The target was an RNA 2',3'-cyclic phosphodiesterase from Psychrosphaera, possibly a single domain of it. The site combined two stretches of the target: helical D27 and K28 leading into a loop from Q29 to A33, and a largely nonpolar loop from A135 to F140.

Target sequence: MQKNHSRYFIGLDLSSTDKLAIAHWRDKQIFAATDKPVPVENFHITLSFLGQVTQNKLEQLETLLDAISTQRVNTITNELGVFSKPKILYLGVELTPSLQQLAKQCLGVNGKLALPSPHEIYRPHITLNRKHAEAVPIMFEPPKLELNFTEFHLFESVSSSKQGKPPHYPKRMSFRLE

Starting binder: MTQDEEYEIKIEKLIAEMEEKYGKDKKFRYLLRKVEKIRPKFTTKEYLQSLEKLLEFIKKRHQ

Folding the sequences together gives this model.
């Protein structure tokens, strides 16, 4: 059986209203020409990155995700930040108890599937720009948004066939939160 | 005087200061051009805030 080369992550999708609020704020900022803004439809919060997942592990993955039973997730956006090494501009979110509980269960899925797990502390965030150049001022404080989630999703990262175009993230599976 | 008129006076003074001190600085010209391109999306207060932030940033580069 051939390996599935598609890359997957578990995540939370923002409402259209919240995505537009972030986009409207971002439209008032200055960025270097080399900055690559994340498409508004791609805004999300990653819970756990899975990477490449073989076909037989995909069947097991669905069973594991369906068994996750946690409360609805509530959080709030907080600081604007930069991951300097990957050159990512992001909007952080609070690690509330409900978010922490879901993220912990999602990370447990990595272990059960023998997939790589990060060693770093989980830092929930919304990626805004890639290839971010830090030598440009941030003009305005980001919006303080209350985020509420009733579902989490398995996303596939599908590369664009056109060079330089951002990927898209179809939802392959969706699971309700209590 | 209205609040917007007060902001407009501050804007005029701030632009004059920045042009006098940094008008030939290539980074300043680039950033001001970017601010002006976004200008239609700003209220008068937001425009003033963006210029204040620009001045703060360019001053730091020259220290």
């Amino acid at each position: 059986m051939q390996k599935n080369h598609s890359r997957y992550f578990i995540g939370l999708d923002l409402s259209s209203t919240d995505k537009l609020a972030i986009a409207h704020w971002r439209d008032k900022q200055i960025f270097a020409a080399t900055d690559k803004p994340v498409p508004v439809e791609n805004f999300h919060i990653t819970l756990s990155f899975l990477g490449q997942v073989t076909q037989n592990k995909l069947e097991q993955l669905e069973t594991l995700l369906d068994a996750i039973s946690t409360q609805r997730v509530n959080t709030i956006t907080n600081e604007l930040g930069v991951f300097s090494k990957p050159k990512i501009l992001y909007l952080g979110v609070e690690l509330t108890p409900s978010l922490q509980q879901l993220a912990k269960q999602c990370l447990g899925v990595n272990g059960k599937l023998a997939l790589p797990s990060p060693h770093e502390i989980y830092r929930p965030h919304i990626t805004l720009n890639r290839k971010h150049a830090e030598a440009v001022p941030i003009m305005f404080e980001p919006p303080k948004l209350e985020l509420n989630f009733t579902e989490f999703h398995l996303f596939e990262s599908v590369s664009s066939s056109k060079q330089g175009k951002p990927p898209h993230y179809p939802k392959r599976m969706s699971f309700r939160l209590e | 005087m209205t609040q917007d008129e007060e902001y407009e006076i501050k804007i005029e003074k701030l632009i004059a200061e920045m042009e006098e001190k940094y008008g030939k600085d290539k980074k300043f010209r680039y950033l001001l051009r970017k601010v002006e391109k976004i200008r239609p999306k700003f209220t008068t207060k937001e425009y003033l805030q963006s210029l204040e932030k620009l001045l703060e940033f360019i001053k730091k580069r020259h220290q």

The binder, a 63-residue minibinder, faced the site with its second and third helices and the loop between them. All structures and outcomes below were computed, with none measured experimentally.

## Variant 1: K27→V/I38→Y

In the binder's second helix, K27 hydrogen-bonded to the backbone of target A135, and I38 rested against target K28. With K27→V/I38→Y engineered in, the target was predicted to find the binder a far looser partner. No reliable binding arrangement emerged. Tyrosine may have been too bulky at 38, but the two replacements could not be judged separately.

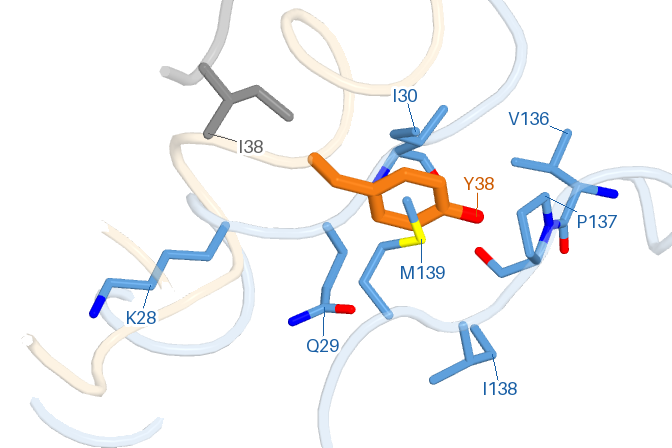
I38→Y, laid onto the earlier pose near target K28, Q29, I30 and V136 to M139, with the old side chain gray, the new one orange and target residues blue. The close-ups each come from a single predicted structure, whose polar contacts are dashed; a bond that most other predictions lack is treated as absent in the text.

## Variant 2: F42→H

F42, in the binder's connecting loop, touched target K28 and F140. Carrying F42→H, the binder was predicted to attach more firmly, and this became the running best. Histidine kept both contacts and hydrogen-bonded to the K28 backbone. Binder K34 also gained a hydrogen bond to the backbone of target F31, although binder K41 lost its salt bridge to target D27. The smaller ring may have let the binder settle more comfortably.

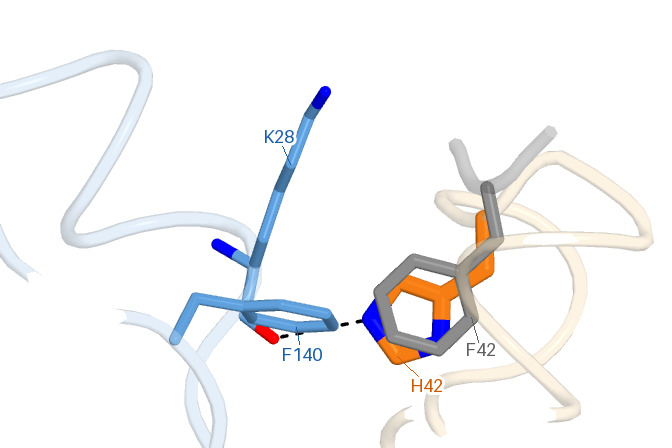
F42→H beside target K28 and F140.

## Variant 3: F57→N

F57, in the binder's third helix, lay against target P137. Against the running best, F57→N was predicted to leave a far poorer binder, and the model could not place it with confidence. Aromatic rings stack well on proline, and a small polar amide probably could not replace that surface.

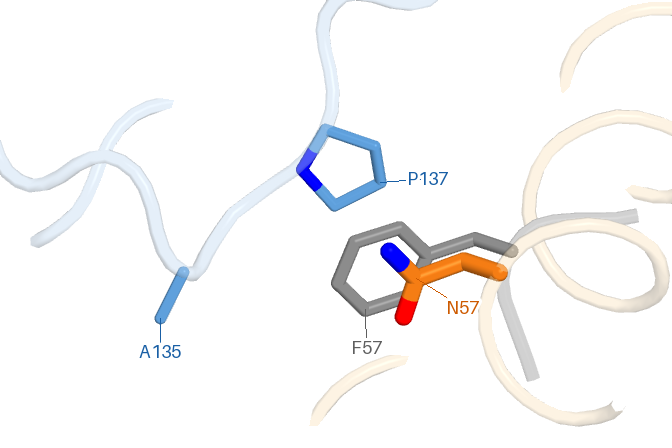
F57→N with target A135 and P137.

## Variant 4: K41→H

Binder K41, at the end of the second helix, only grazed target D27 and K28. The computed verdict on K41→H was a probable impairment. Histidine made contact with D27, while binder I38 lost touch with target K28. Giving up a positive charge near an aspartate may have cost more than the new contact supplied.

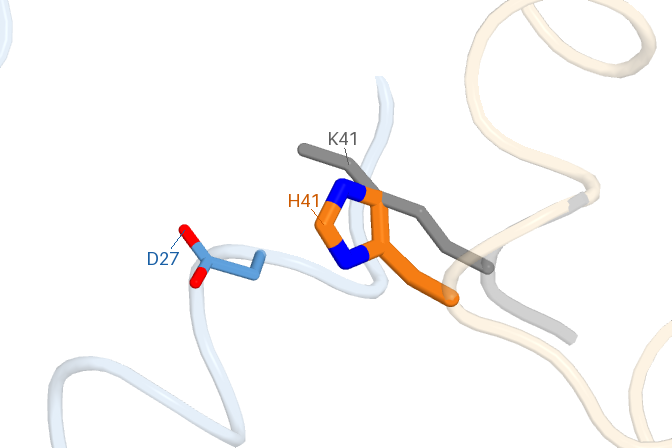
K41→H next to target D27.

## Variant 5: L31→V

L31, in the binder's second helix, covered target V136 and P137. With L31→V in place, predicted binding was weaker than for the running best. Valine reached only P137, and binder K34 lost its hold on target F31, including the hydrogen bond. Leucine's extra length seemed to matter on this nonpolar patch.

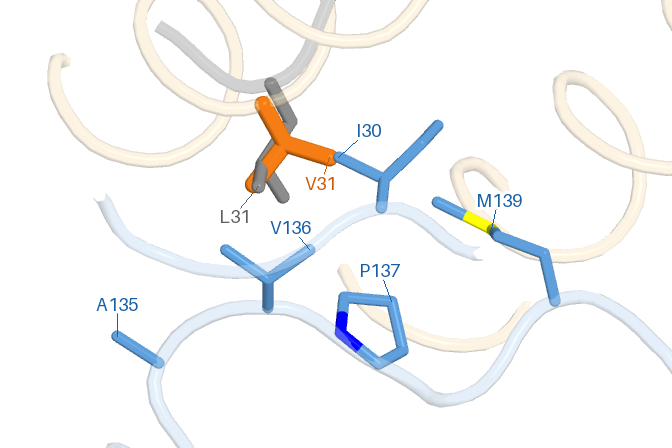
L31→V among target I30, A135, V136, P137 and M139.

## Variant 6: Q49→W/F57→M

In the binder's third helix, Q49 touched target F140 and F57 touched target P137. Given Q49→W/F57→M, the target was expected to find a much looser partner, and no dependable pose was found. Losing the ring at 57 could account for this, as in variant 3, but crowding by tryptophan could not be excluded.

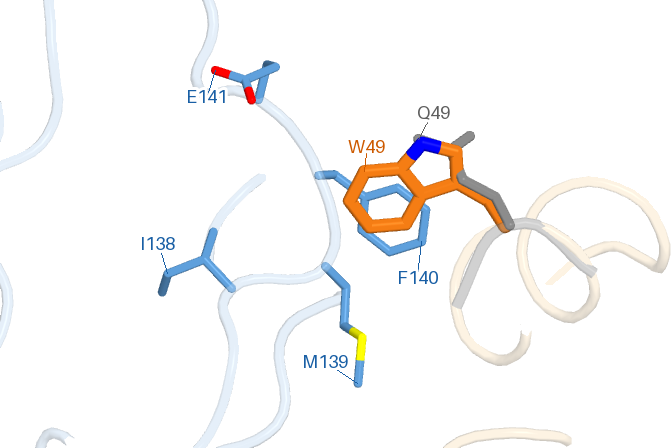
Q49→W, laid onto the earlier pose near target I138, M139, F140 and E141.

## Variant 7: S50→E

Binder S50 sat against target M139. Carrying S50→E, the binder was modelled to attach less firmly. It adopted a different pose, with the glutamate against target I30. A longer, charged side chain probably did not fit the space beside the methionine.

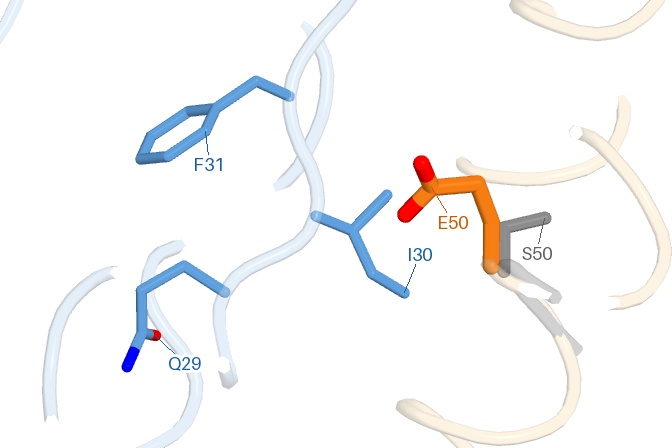
S50→E near target Q29, I30 and F31, with the old binder laid onto the new pose.

## Variant 8: K34→L

K34, in the binder's second helix, touched target I30 and F31 and hydrogen-bonded to the F31 backbone. Compared with the running best, K34→L was predicted to make a better binder, and it was carried forward alongside H42. Leucine gave up F31 and contacted target I30 and V136. Binder V35 also met target I30 and binder F57 met target A135, though binder I38 left target K28. Nonpolar packing apparently outweighed the lost hydrogen bond.

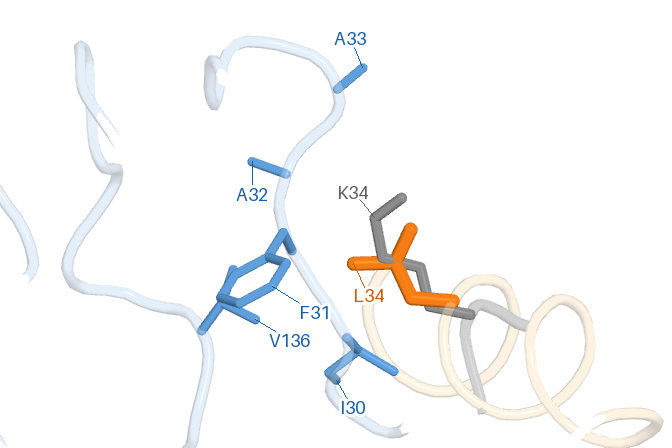
K34→L with target I30, F31, A32, A33 and V136.

## Variant 9: K27→Y

Binder K27 leaned on target A135 and hydrogen-bonded to its backbone. In the predictions, K27→Y was a probable wash, so the running best stood. Tyrosine reproduced both interactions, suggesting that lysine's charge was not needed here.

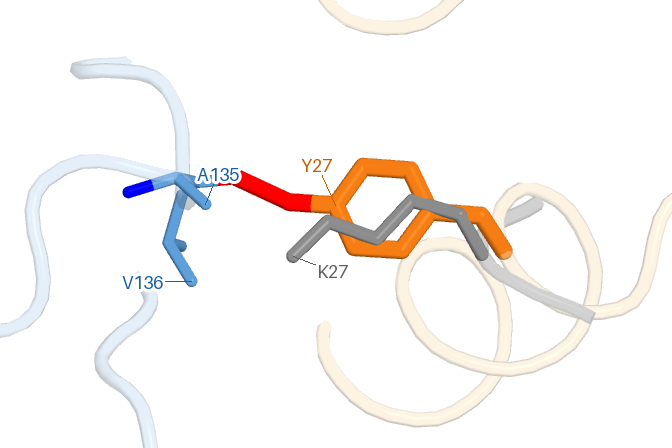
K27→Y beside target A135 and V136.

## Variant 10: Y30→F/K41→Q

Binder Y30 just brushed target A32, A33 and V136, and binder K41 was similarly marginal at target D27 and K28. With Y30→F/K41→Q in place, computed binding was weaker than for the running best. Both new residues stayed peripheral, while binder I38 traded target I30 for K28. These contacts explained little. Losing the charge at 41 would fit variant 4, but the missing tyrosine hydroxyl might also have mattered.

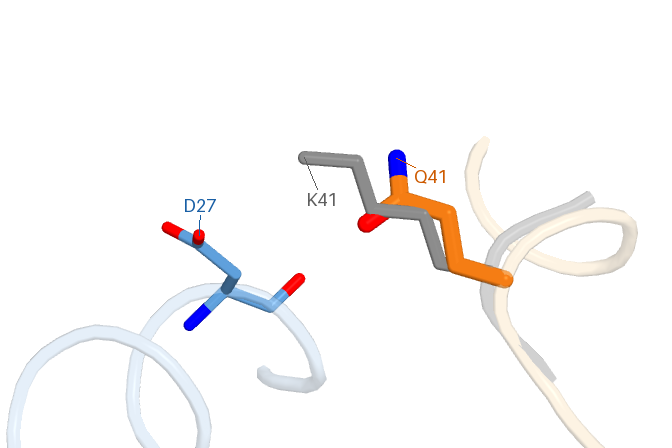
K41→Q next to target D27.

## Variant 11: K27→N/H42→L

Binder K27 was hydrogen-bonded to the backbone of target A135. Binder H42 touched target K28 and F140 and hydrogen-bonded to the K28 backbone. With K27→N/H42→L built in, the target was predicted to find a tighter partner, and both replacements joined L34 in the running best.

N27 had no consistent target contact. L42 stayed against K28 and F140, and binder F57 regained target V136. Both hydrogen bonds were gone, so neither appeared essential. Leucine may have suited the aromatic ring and the lysine's hydrocarbon stem, but neither replacement was tested alone.

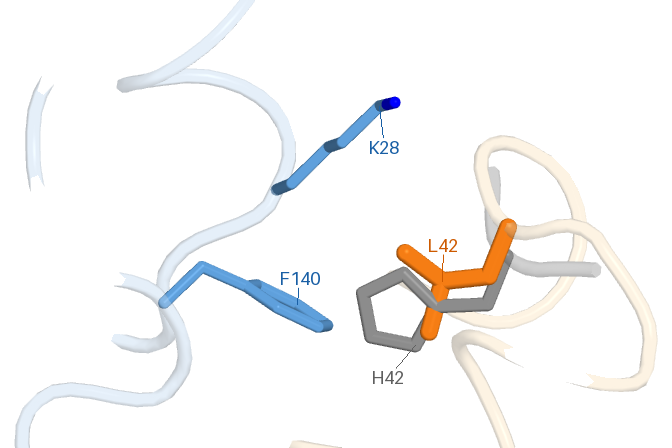
H42→L with target K28 and F140.

## Variant 12: L34→A

Binder L34 rested on target I30. Carrying L34→A, the binder was expected to hold on less firmly. Alanine still touched I30, but binder I38 lost target Q29. Together with variant 8, this suggested that the position needed nonpolar bulk beyond a methyl group.

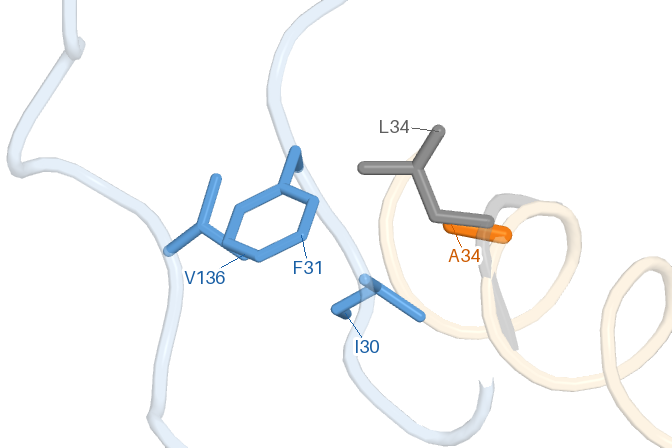
L34→A near target I30, F31 and V136.

## Variant 13: E46→Y

E46, in the binder's third helix, formed a salt bridge with target K28 and also lay against target F140. Against the running best, E46→Y was predicted to leave a far poorer binder, with no trustworthy pose. Tyrosine removed the charge pairing and added a large ring, and either could have disrupted the fit.

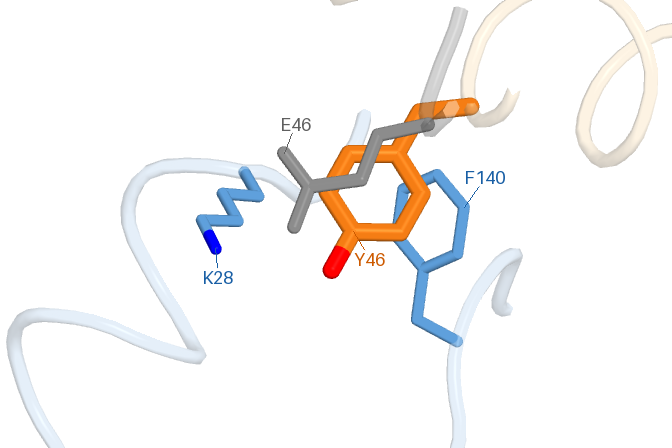
E46→Y beside target K28 and F140.

## Variant 14: I38→S/S50→L

Binder I38 spanned target K28, Q29 and I30, while binder S50 met target M139. The modelled effect of I38→S/S50→L was a probable large impairment. Serine only skimmed Q29 and I30. Leucine reached M139 and F140, but binder L42 and E46 lost F140, and binder F57 lost target V136. A gap at 38, crowding at 50, or both may have been responsible.

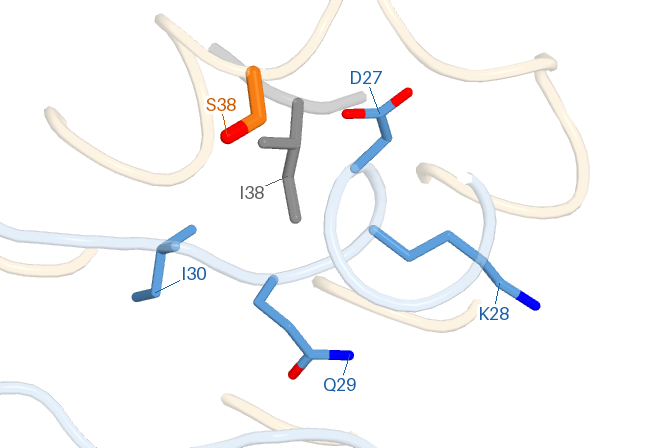
I38→S with target D27, K28, Q29 and I30.

## Variant 15: K53→R/R61→K

In the binder's third helix, K53 lay along target M139, and R61 made no lasting target contact. With K53→R/R61→K in place, predicted binding was about the same as for the running best, which was kept. R53 retained M139 and added a hydrogen bond to the backbone of target I138, while K61 stayed uninvolved. That bond may have been too exposed to water to add much.

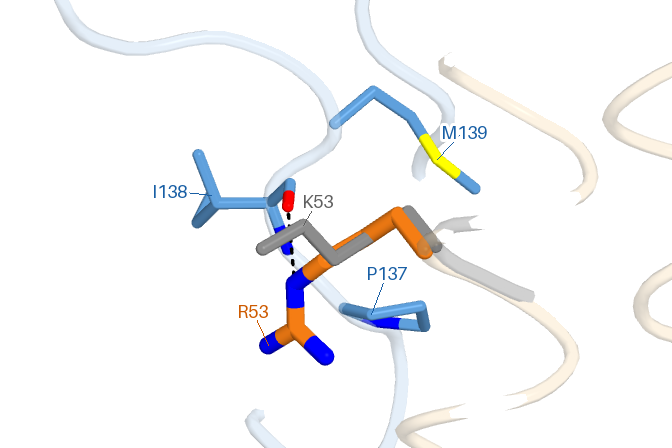
K53→R near target P137, I138 and M139.

## The resulting design

The best overall was variant 11, which differed from the start by K27→N/K34→L/F42→L. It had a confidently modelled interface and was predicted to bind far better than the starting design.

Final binder: MTQDEEYEIKIEKLIAEMEEKYGKDKNFRYLLRLVEKIRPKLTTKEYLQSLEKLLEFIKKRHQ

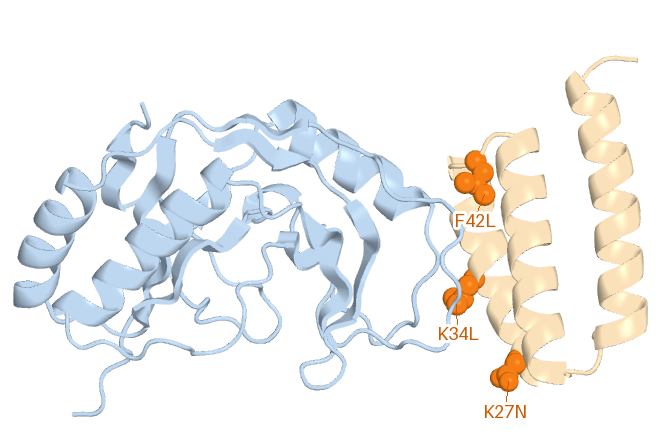
The final complex, with the target pale blue, the binder pale orange and side chains that differ from the start as orange spheres.

## What the target wanted

The predictions favored nonpolar coverage of both target stretches. Binder L34, V35 and I38 gathered around target I30, while binder L31 and F57 covered target V136 and P137. Leucine was preferred to valine at 31 and to lysine or alanine at 34, and the results supported keeping isoleucine at 38 and an aromatic ring at 57.

At target K28 and F140, the favored arrangement was an acidic binder residue at 46 with a medium-sized neighbor at 42, leucine in the best design. Beside target M139, the predictions supported a small residue at binder position 50 and a long one, lysine or arginine, at 53. Lysine was best retained at 41 near target D27, whereas binder position 27 did not need to touch the target.

The predictions argued against shrinking the nonpolar anchors, losing the salt bridge, or adding bulk at 38, 46, 49 or 50, although the evidence at 38 and 49 came only from paired replacements. Hydrogen bonds to the target backbone appeared dispensable, provided the nonpolar fit was good.